Target, methyltransferase type 11 (possibly a single domain of it): MVEIFKTDISTEKEAKKVKRKLENLFPDYKINFDLEDCDNILRLENNYIDISLVISVLTEHKIEWLGD

Starting nanobody, numbered sequentially along the chain: QVQLQESGGGLVMTGGSLRLSCAVSGRTDDNYNDAWFRQAPGKEREFVSGMKVKYGLTYSADSVKDRFTISRDKTKNTVYLQMNSLKPEDTAVYYCAAGRNVPFDYSRPVDAYKYWGQGTQVTVSS

Backbone model:
Amino acid sequence: MVEIFKTDISTEKEAKKVKRKLENLFPDYKINFDLEDCDNILRLENNYIDISLVISVLTEHKIEWLGD
Amino acid sequence: QVQLQESGGGLVMTGGSLRLSCAVSGRTDDNYNDAWFRQAPGKEREFVSGMKVKYGLTYSADSVKDRFTISRDKTKNTVYLQMNSLKPEDTAVYYCAAGRNVPFDYSRPVDAYKYWGQGTQVTVSS
């Protein structure tokens, strides 16, 4: 499954920090940022993705899940 | 240049269904927001449904979200609007539109969309 988030993470430096944090917490997730998109997209891919947990570990940022 | 052409409009009875098509050409990447707007006589053009193409994310106006569905066929470069449970108040000219890098939360403003089709008439009778 693939889940898409809008974020306030707008720099490569901050995106790399957050990606590393998420990789440590969710080692099986494929994690990518698209900072060319004006919504500063965070893309997660795995068989299962815990949306609530992802949001809860990124409390330093404004993260909006763009799923149903 | 990006070009949009609507088709599939017509006359339909209340409670009926129609599927609108928007053929898209001249596009070299998927960094677009595609949308359907409609304009009834004497009213301003209003947002109906939209899509962030790169991610397949969709969004619809509250008045139609349980009746209308936007979709895309990537192989045909065609955007669809499936309209079900049609009501007389859905009578309008329907336009497809496209804009680059439109914010998901702000996909409704008409001026965010640079490219427009010529429109297709949908008439819903009693």
């Amino acid at each position: 499954m693939v889940e898409i988030f809008k974020t306030d993470i707008s720099t490569e430096k901050e995106a790399k920090k957050v990606k590393r944090k998420l990789e440590n917490l969710f080692p099986d997730y494929k994690i990518n940022f698209d900072l060319e998109d004006c919504d500063n997209i965070l893309r997660l891919e795995n068989n299962y993705i815990d949306i609530s947990l992802v949001i809860s570990v990124l409390t330093e940022h404004k993260i909006e899940w763009l799923g149903d | 240049q990006v070009q949009l052409q609507e088709s599939g409009g017509g006359l339909v009875m209340t409670g009926g269904s129609l599927r609108l098509s928007c053929a898209v050409s001249g596009r070299t990447d998927d960094n677009y927001n595609d949308a359907w707007f409609r304009q009834a006589p004497g009213k301003e053009r209003e947002f109906v449904s939209g899509m962030k193409v790169k991610y397949g994310l969709t969004y619809s106006a509250d008045s139609v979200k349980d009746r209308f569905t936007i979709s895309r066929d990537k192989t045909k470069n065609t955007v669809y609007l499936q309209m079900n449970s049609l009501k007389p108040e859905d009578t309008a000219v329907y336009y497809c539109a496209a804009g680059r890098n439109v914010p998901f939360d702000y996909s409704r403003p008409v001026d965010a969309y640079k490219y427009w089709g010529q429109g297709t008439q949908v008439t819903v009778s009693s």

The site combines the target's strand residues Ile4, Lys6, Asp34, Ile41, Arg43 and Glu64 with loop residues Glu36, Asp37, Cys38, Asp39 and Leu66. Every structure and every change in binding here is computed, not measured. Each variant is built on the best design so far, the incumbent, and compared with it.

What does P103E do? The binder's Pro103, in CDR3, rests against the target's Cys38.

Result: The variant scores below the starting design and cannot be placed reliably. Glutamate gives up proline's backbone restraint and brings negative charge toward an acidic loop, and either could hurt.

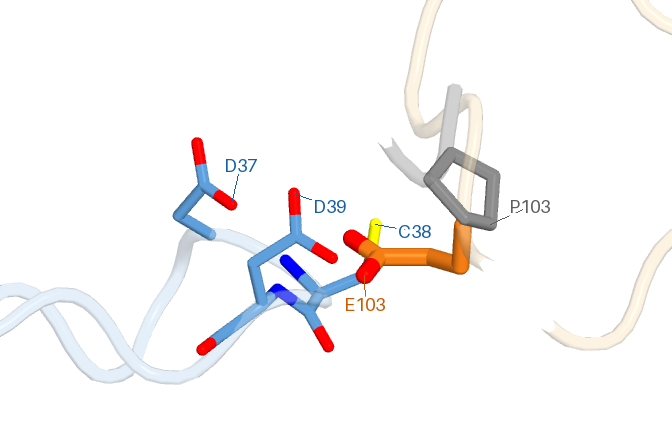
P103E on the earlier pose, with the old side chain gray, the new one orange and the target's Asp37, Cys38 and Asp39 blue. Each close-up shows one of several predicted models, with close polar atoms joined by dashes; only those that persist from model to model count as bonds in the text.

What about N101D+P103G? Both CDR3 residues touch the target's Cys38, and Asn101 also hydrogen bonds to the target backbone at Glu36 and Cys38.

Result: The pair is predicted to diminish binding, and the pose is uncertain. Aspartate lacks asparagine's hydrogen bond donor and glycine may loosen the loop, but their effects cannot be separated.

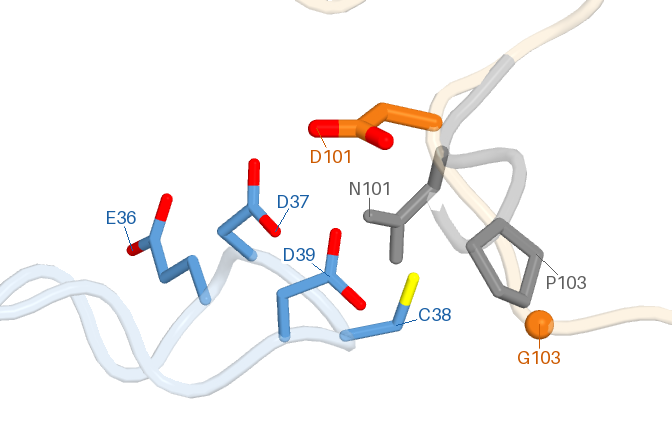
N101D+P103G overlaid on the earlier pose, beside target residues Glu36 to Asp39.

How does N33S fare? The binder's Asn33, in CDR1, has no lasting contact with the target.

Result: It is predicted to boost binding and becomes the incumbent. Serine makes no steady contact either, so the contacts leave the gain unexplained.

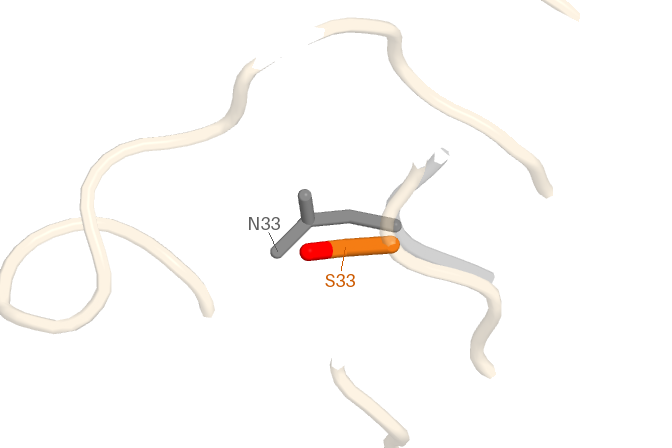
N33S, with no target residue near enough to draw.

What happens with K54Y+Y55M? In CDR2, Lys54 forms a salt bridge with the target's Asp34. Tyr55 hydrogen bonds to that aspartate and lies against it and the target's Ile4 and Ile41.

Result: This scores far below the incumbent, with no dependable pose. Removing both the positive charge and the original hydroxyl probably leaves the target's Asp34 poorly partnered.

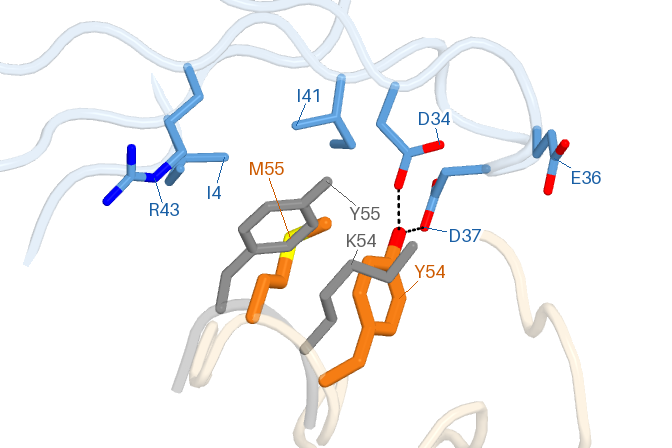
K54Y+Y55M near the target's Ile4, Asp34, Ile41 and Arg43.

And Y55F by itself? This keeps the binder's ring, which touches the target's Ile4, Asp34 and Ile41, and deletes the hydroxyl that bonds to Asp34.

Result: Predicted binding diminishes. Phenylalanine still meets the target's Asp34 and Ile41 and picks up Asp37, but the hydrogen bond and the Ile4 contact are gone. The hydroxyl seems to both engage the aspartate and position the ring.

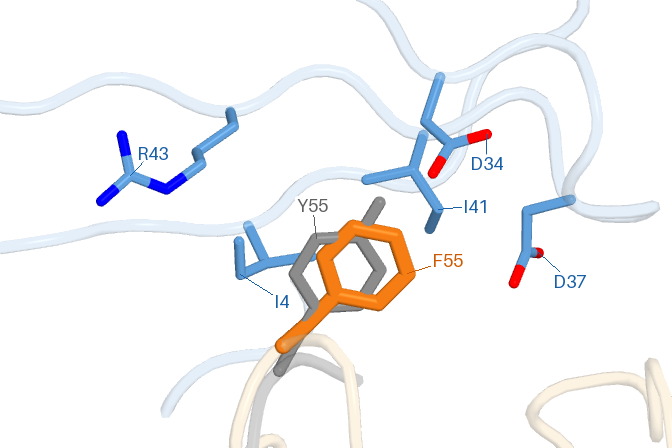
Y55F among the target's Ile4, Asp34, Asp37 and Ile41.

What comes of Y55E+L57A? Along with Tyr55, this replaces CDR2's Leu57, which leans on the target's Leu66.

Result: The variant falls far below the incumbent, and its placement is unresolved. Glutamate likely repels the target's Asp34, while alanine offers Leu66 little hydrophobic surface.

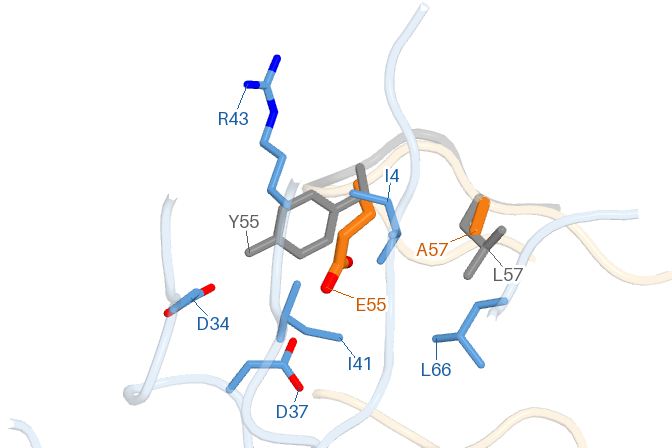
Y55E+L57A on the earlier pose, with the target's Ile4, Asp34, Ile41 and Leu66.

How about N101K? In the incumbent, Asn101 sits against the target's Cys38 and hydrogen bonds to its backbone.

Result: The mutation is predicted to diminish binding. Lysine only grazes Cys38 and the hydrogen bond disappears. Even beside an acidic loop, positive charge apparently cannot replace a short amide that fits the backbone.

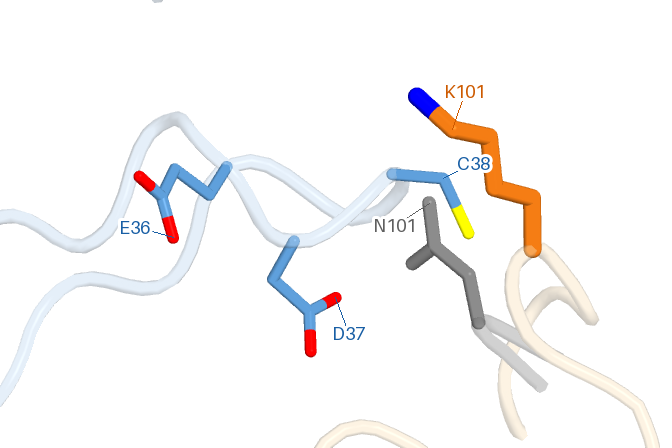
N101K beside the target's Glu36, Asp37 and Cys38.

Where does Y55L+D105Y land? Tyr55 bridges the target's Asp34 and two isoleucines. CDR3's Asp105 forms a salt bridge with the target's Lys6 but also lies near the like-charged Glu64.

Result: It lands far below the incumbent, without a trustworthy pose. Leucine cannot hydrogen bond to Asp34 and tyrosine cannot keep the salt bridge, losses that may outweigh any relief near Glu64.

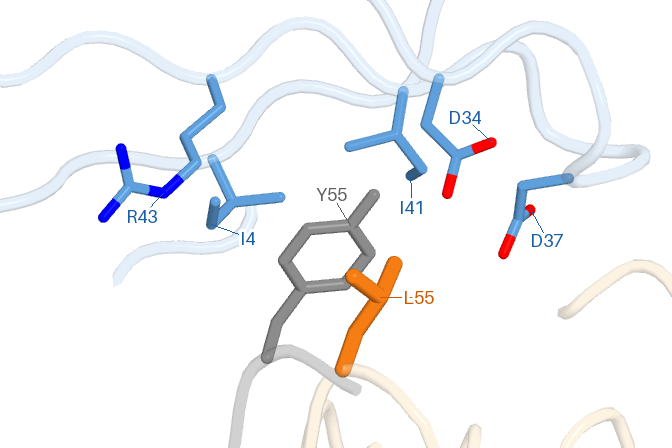
The Y55L mutation with the target's Ile4, Asp34 and Ile41.

What does Y55H+L57F bring? Rings replace the binder's Tyr55, partner of the target's Ile4, Asp34 and Ile41, and its Leu57, which touches the target's Leu66.

Result: Predicted binding diminishes sharply, and no clear pose emerges. Histidine may be too short to reach Asp34 as tyrosine does, and phenylalanine may fit poorly. Either could be responsible.

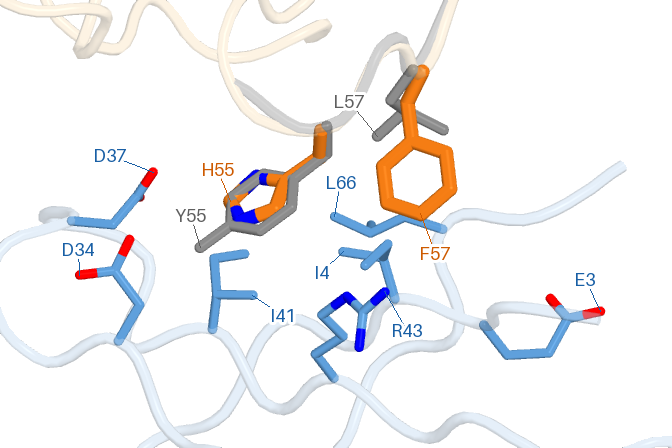
Y55H+L57F overlaid on the earlier pose, near the target's Ile4, Asp34, Ile41 and Leu66.

What follows from P103L+F104M? In CDR3, Pro103 touches the target's Cys38, while Phe104 presses on the target's Leu66 and hydrogen bonds to Asp39 through its own backbone.

Result: The pair scores far below the incumbent and is not confidently docked. Both replacements are hydrophobic but flexible, which suggests that this stretch needs shape as well as nonpolar surface.

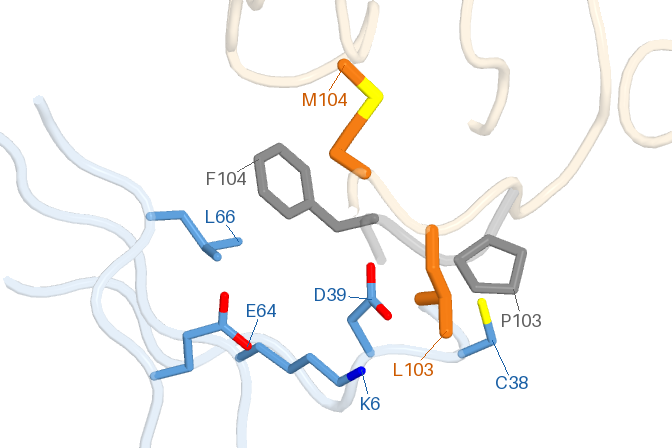
P103L+F104M on the earlier pose, with the target's Cys38, Asp39 and Leu66.

What about N31R+F104W? CDR1's Asn31 only brushes the target's Glu36 and Asp37. Phe104 supplies the packing against Leu66 and the backbone bond to Asp39.

Result: Together they are predicted to boost binding, and both are carried forward. Arg31 forms salt bridges with the target's Asp34 and Glu36 and packs against Glu36. Trp104 keeps phenylalanine's contacts and adds a backbone hydrogen bond to the target's Lys6. A long positive side chain plausibly suits the acidic patch, though neither mutation is tested alone.

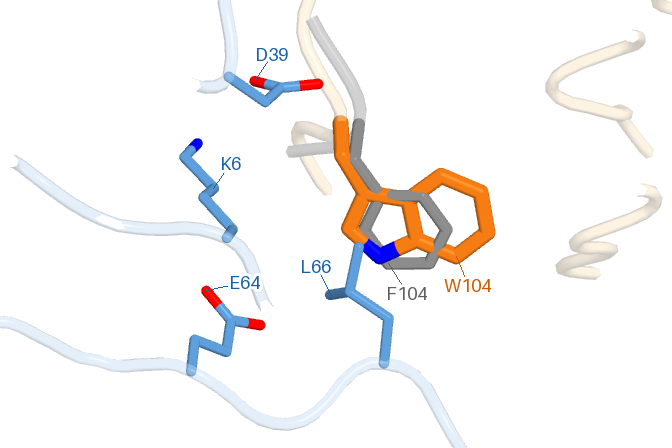
The F104W mutation beside the target's Lys6, Asp39, Glu64 and Leu66.

How does P103I compare? The binder's Pro103 still rests on the target's Cys38.

Result: This single mutation scores far below the incumbent and leaves the pose in doubt. Isoleucine is uncharged, so repulsion cannot explain every loss at this position. Proline's compact ring and fixed backbone are the likelier common thread.

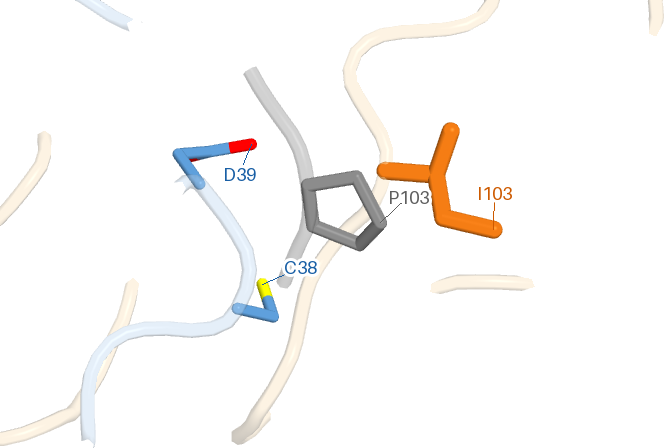
P103I overlaid on the earlier pose, by the target's Cys38 and Asp39.

And L57V+P103L? The binder's Leu57 now touches both Ile4 and Leu66 on the target, and Pro103 contacts Cys38.

Result: The variant is predicted to diminish binding greatly, with no settled pose. Valine may lack leucine's reach, but losing the proline could be enough to account for the drop.

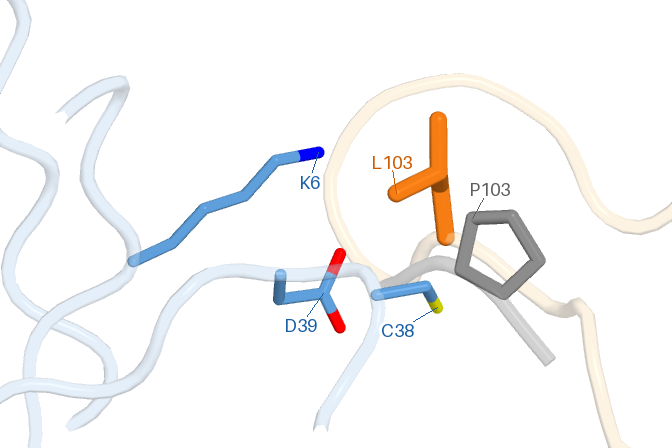
The P103L mutation on the earlier pose, with the target's Lys6, Cys38 and Asp39.

What happens with N101G? Here the binder's Asn101 hydrogen bonds to the target backbone at Glu36 and Cys38 and packs against Cys38.

Result: It scores far below the incumbent, and the binder's position becomes uncertain. Glycine has no side chain to make these contacts and probably makes CDR3 floppier too.

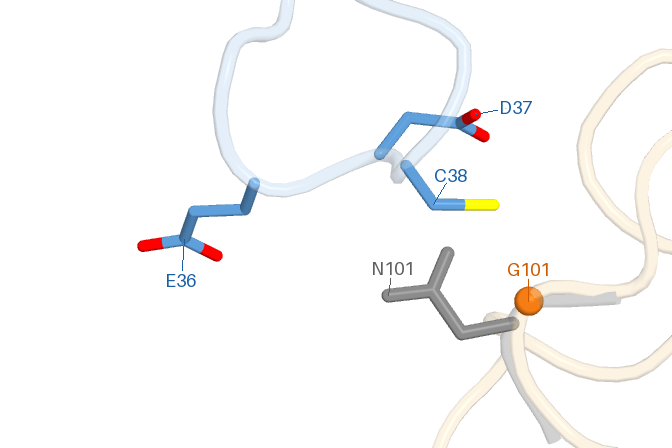
N101G on the earlier pose, next to the target's Glu36, Asp37 and Cys38.

What do the larger rings of Y55W+L57F do? Tyr55 currently lies on the target's Ile4 and Ile41 and hydrogen bonds to Asp34, while Leu57 touches Ile4 and Leu66.

Result: Predicted binding diminishes steeply. Trp55 packs against the target's Ile4, Asp34, Ile41 and Arg43 but makes no hydrogen bond to Asp34, and Phe57 retains only Leu66. Broader packing does not appear to repay these losses.

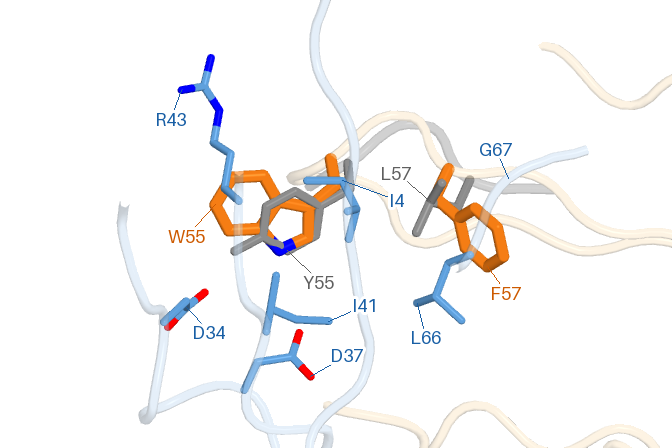
Y55W+L57F among the target's Ile4, Asp34, Ile41, Arg43 and Leu66.

How does Y106S+P109R fare? Both positions are in CDR3, where Tyr106 skims the target's Glu64 and Pro109 has no persistent target contact.

Result: The pair scores above the incumbent and is kept. Neither new residue holds a steady contact, but others shift. The binder's Lys52 gains packing on the target's Ile41, Tyr55 reaches Arg43, and Asp105 regains its salt bridge with Lys6. Meanwhile Lys52 loses its salt bridge to Asp39, Leu57 leaves Ile4, and Trp104 loses its bond to Lys6. The benefit may be indirect, through loop shape or overall charge, and cannot be assigned to either mutation.

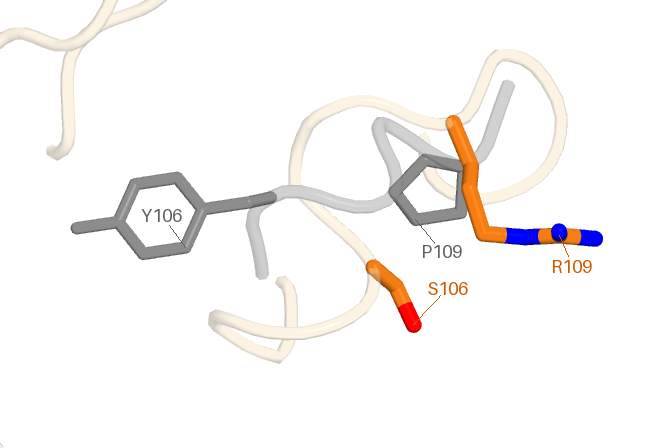
Y106S+P109R with the old binder laid onto the new pose and no target residue close enough to show.

The best design overall carries N31R+N33S+F104W+Y106S+P109R. It scores far above the start, and its interface is predicted with confidence.

Final nanobody: QVQLQESGGGLVMTGGSLRLSCAVSGRTDDRYSDAWFRQAPGKEREFVSGMKVKYGLTYSADSVKDRFTISRDKTKNTVYLQMNSLKPEDTAVYYCAAGRNVPWDSSRRVDAYKYWGQGTQVTVSS

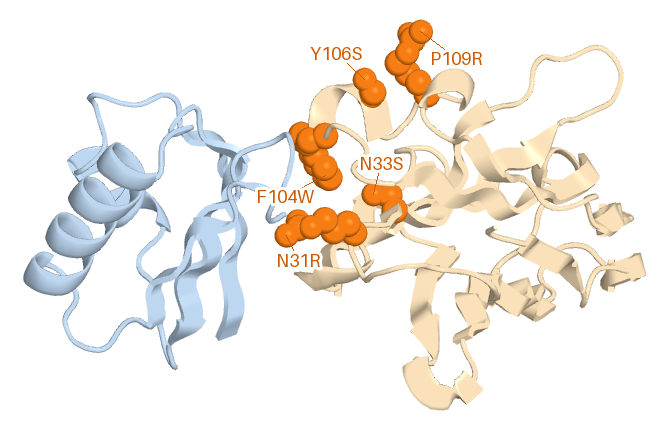
The final complex, with the target pale blue, the binder pale orange and the side chains changed from the start as orange spheres.

For this target, the predictions favor positive side chains facing the acidic patch: the binder's Arg31 against Asp34 and Glu36, Lys52 against Asp37, and Lys54 against Asp34. They favor tyrosine at binder position 55, where one residue covers the target's Ile4 and Ile41 and hydrogen bonds to Asp34. In CDR3, they favor asparagine at 101 to bond with the target backbone and proline at 103 against Cys38. The target's Leu66 is well served by leucine at 57 and an aromatic ring at 104, and its Lys6 by aspartate at 105, although those three binder positions change only in paired mutations.

The modelled results argue against replacing the binder's Tyr55, Asn101 or Pro103, whether for extra bulk, flexibility or charge. Adding acid near the target's acidic patch looks unpromising, and positive charge is no substitute for the amide at 101. The predicted room for improvement lies mostly at binder positions that touch the target lightly or not at all.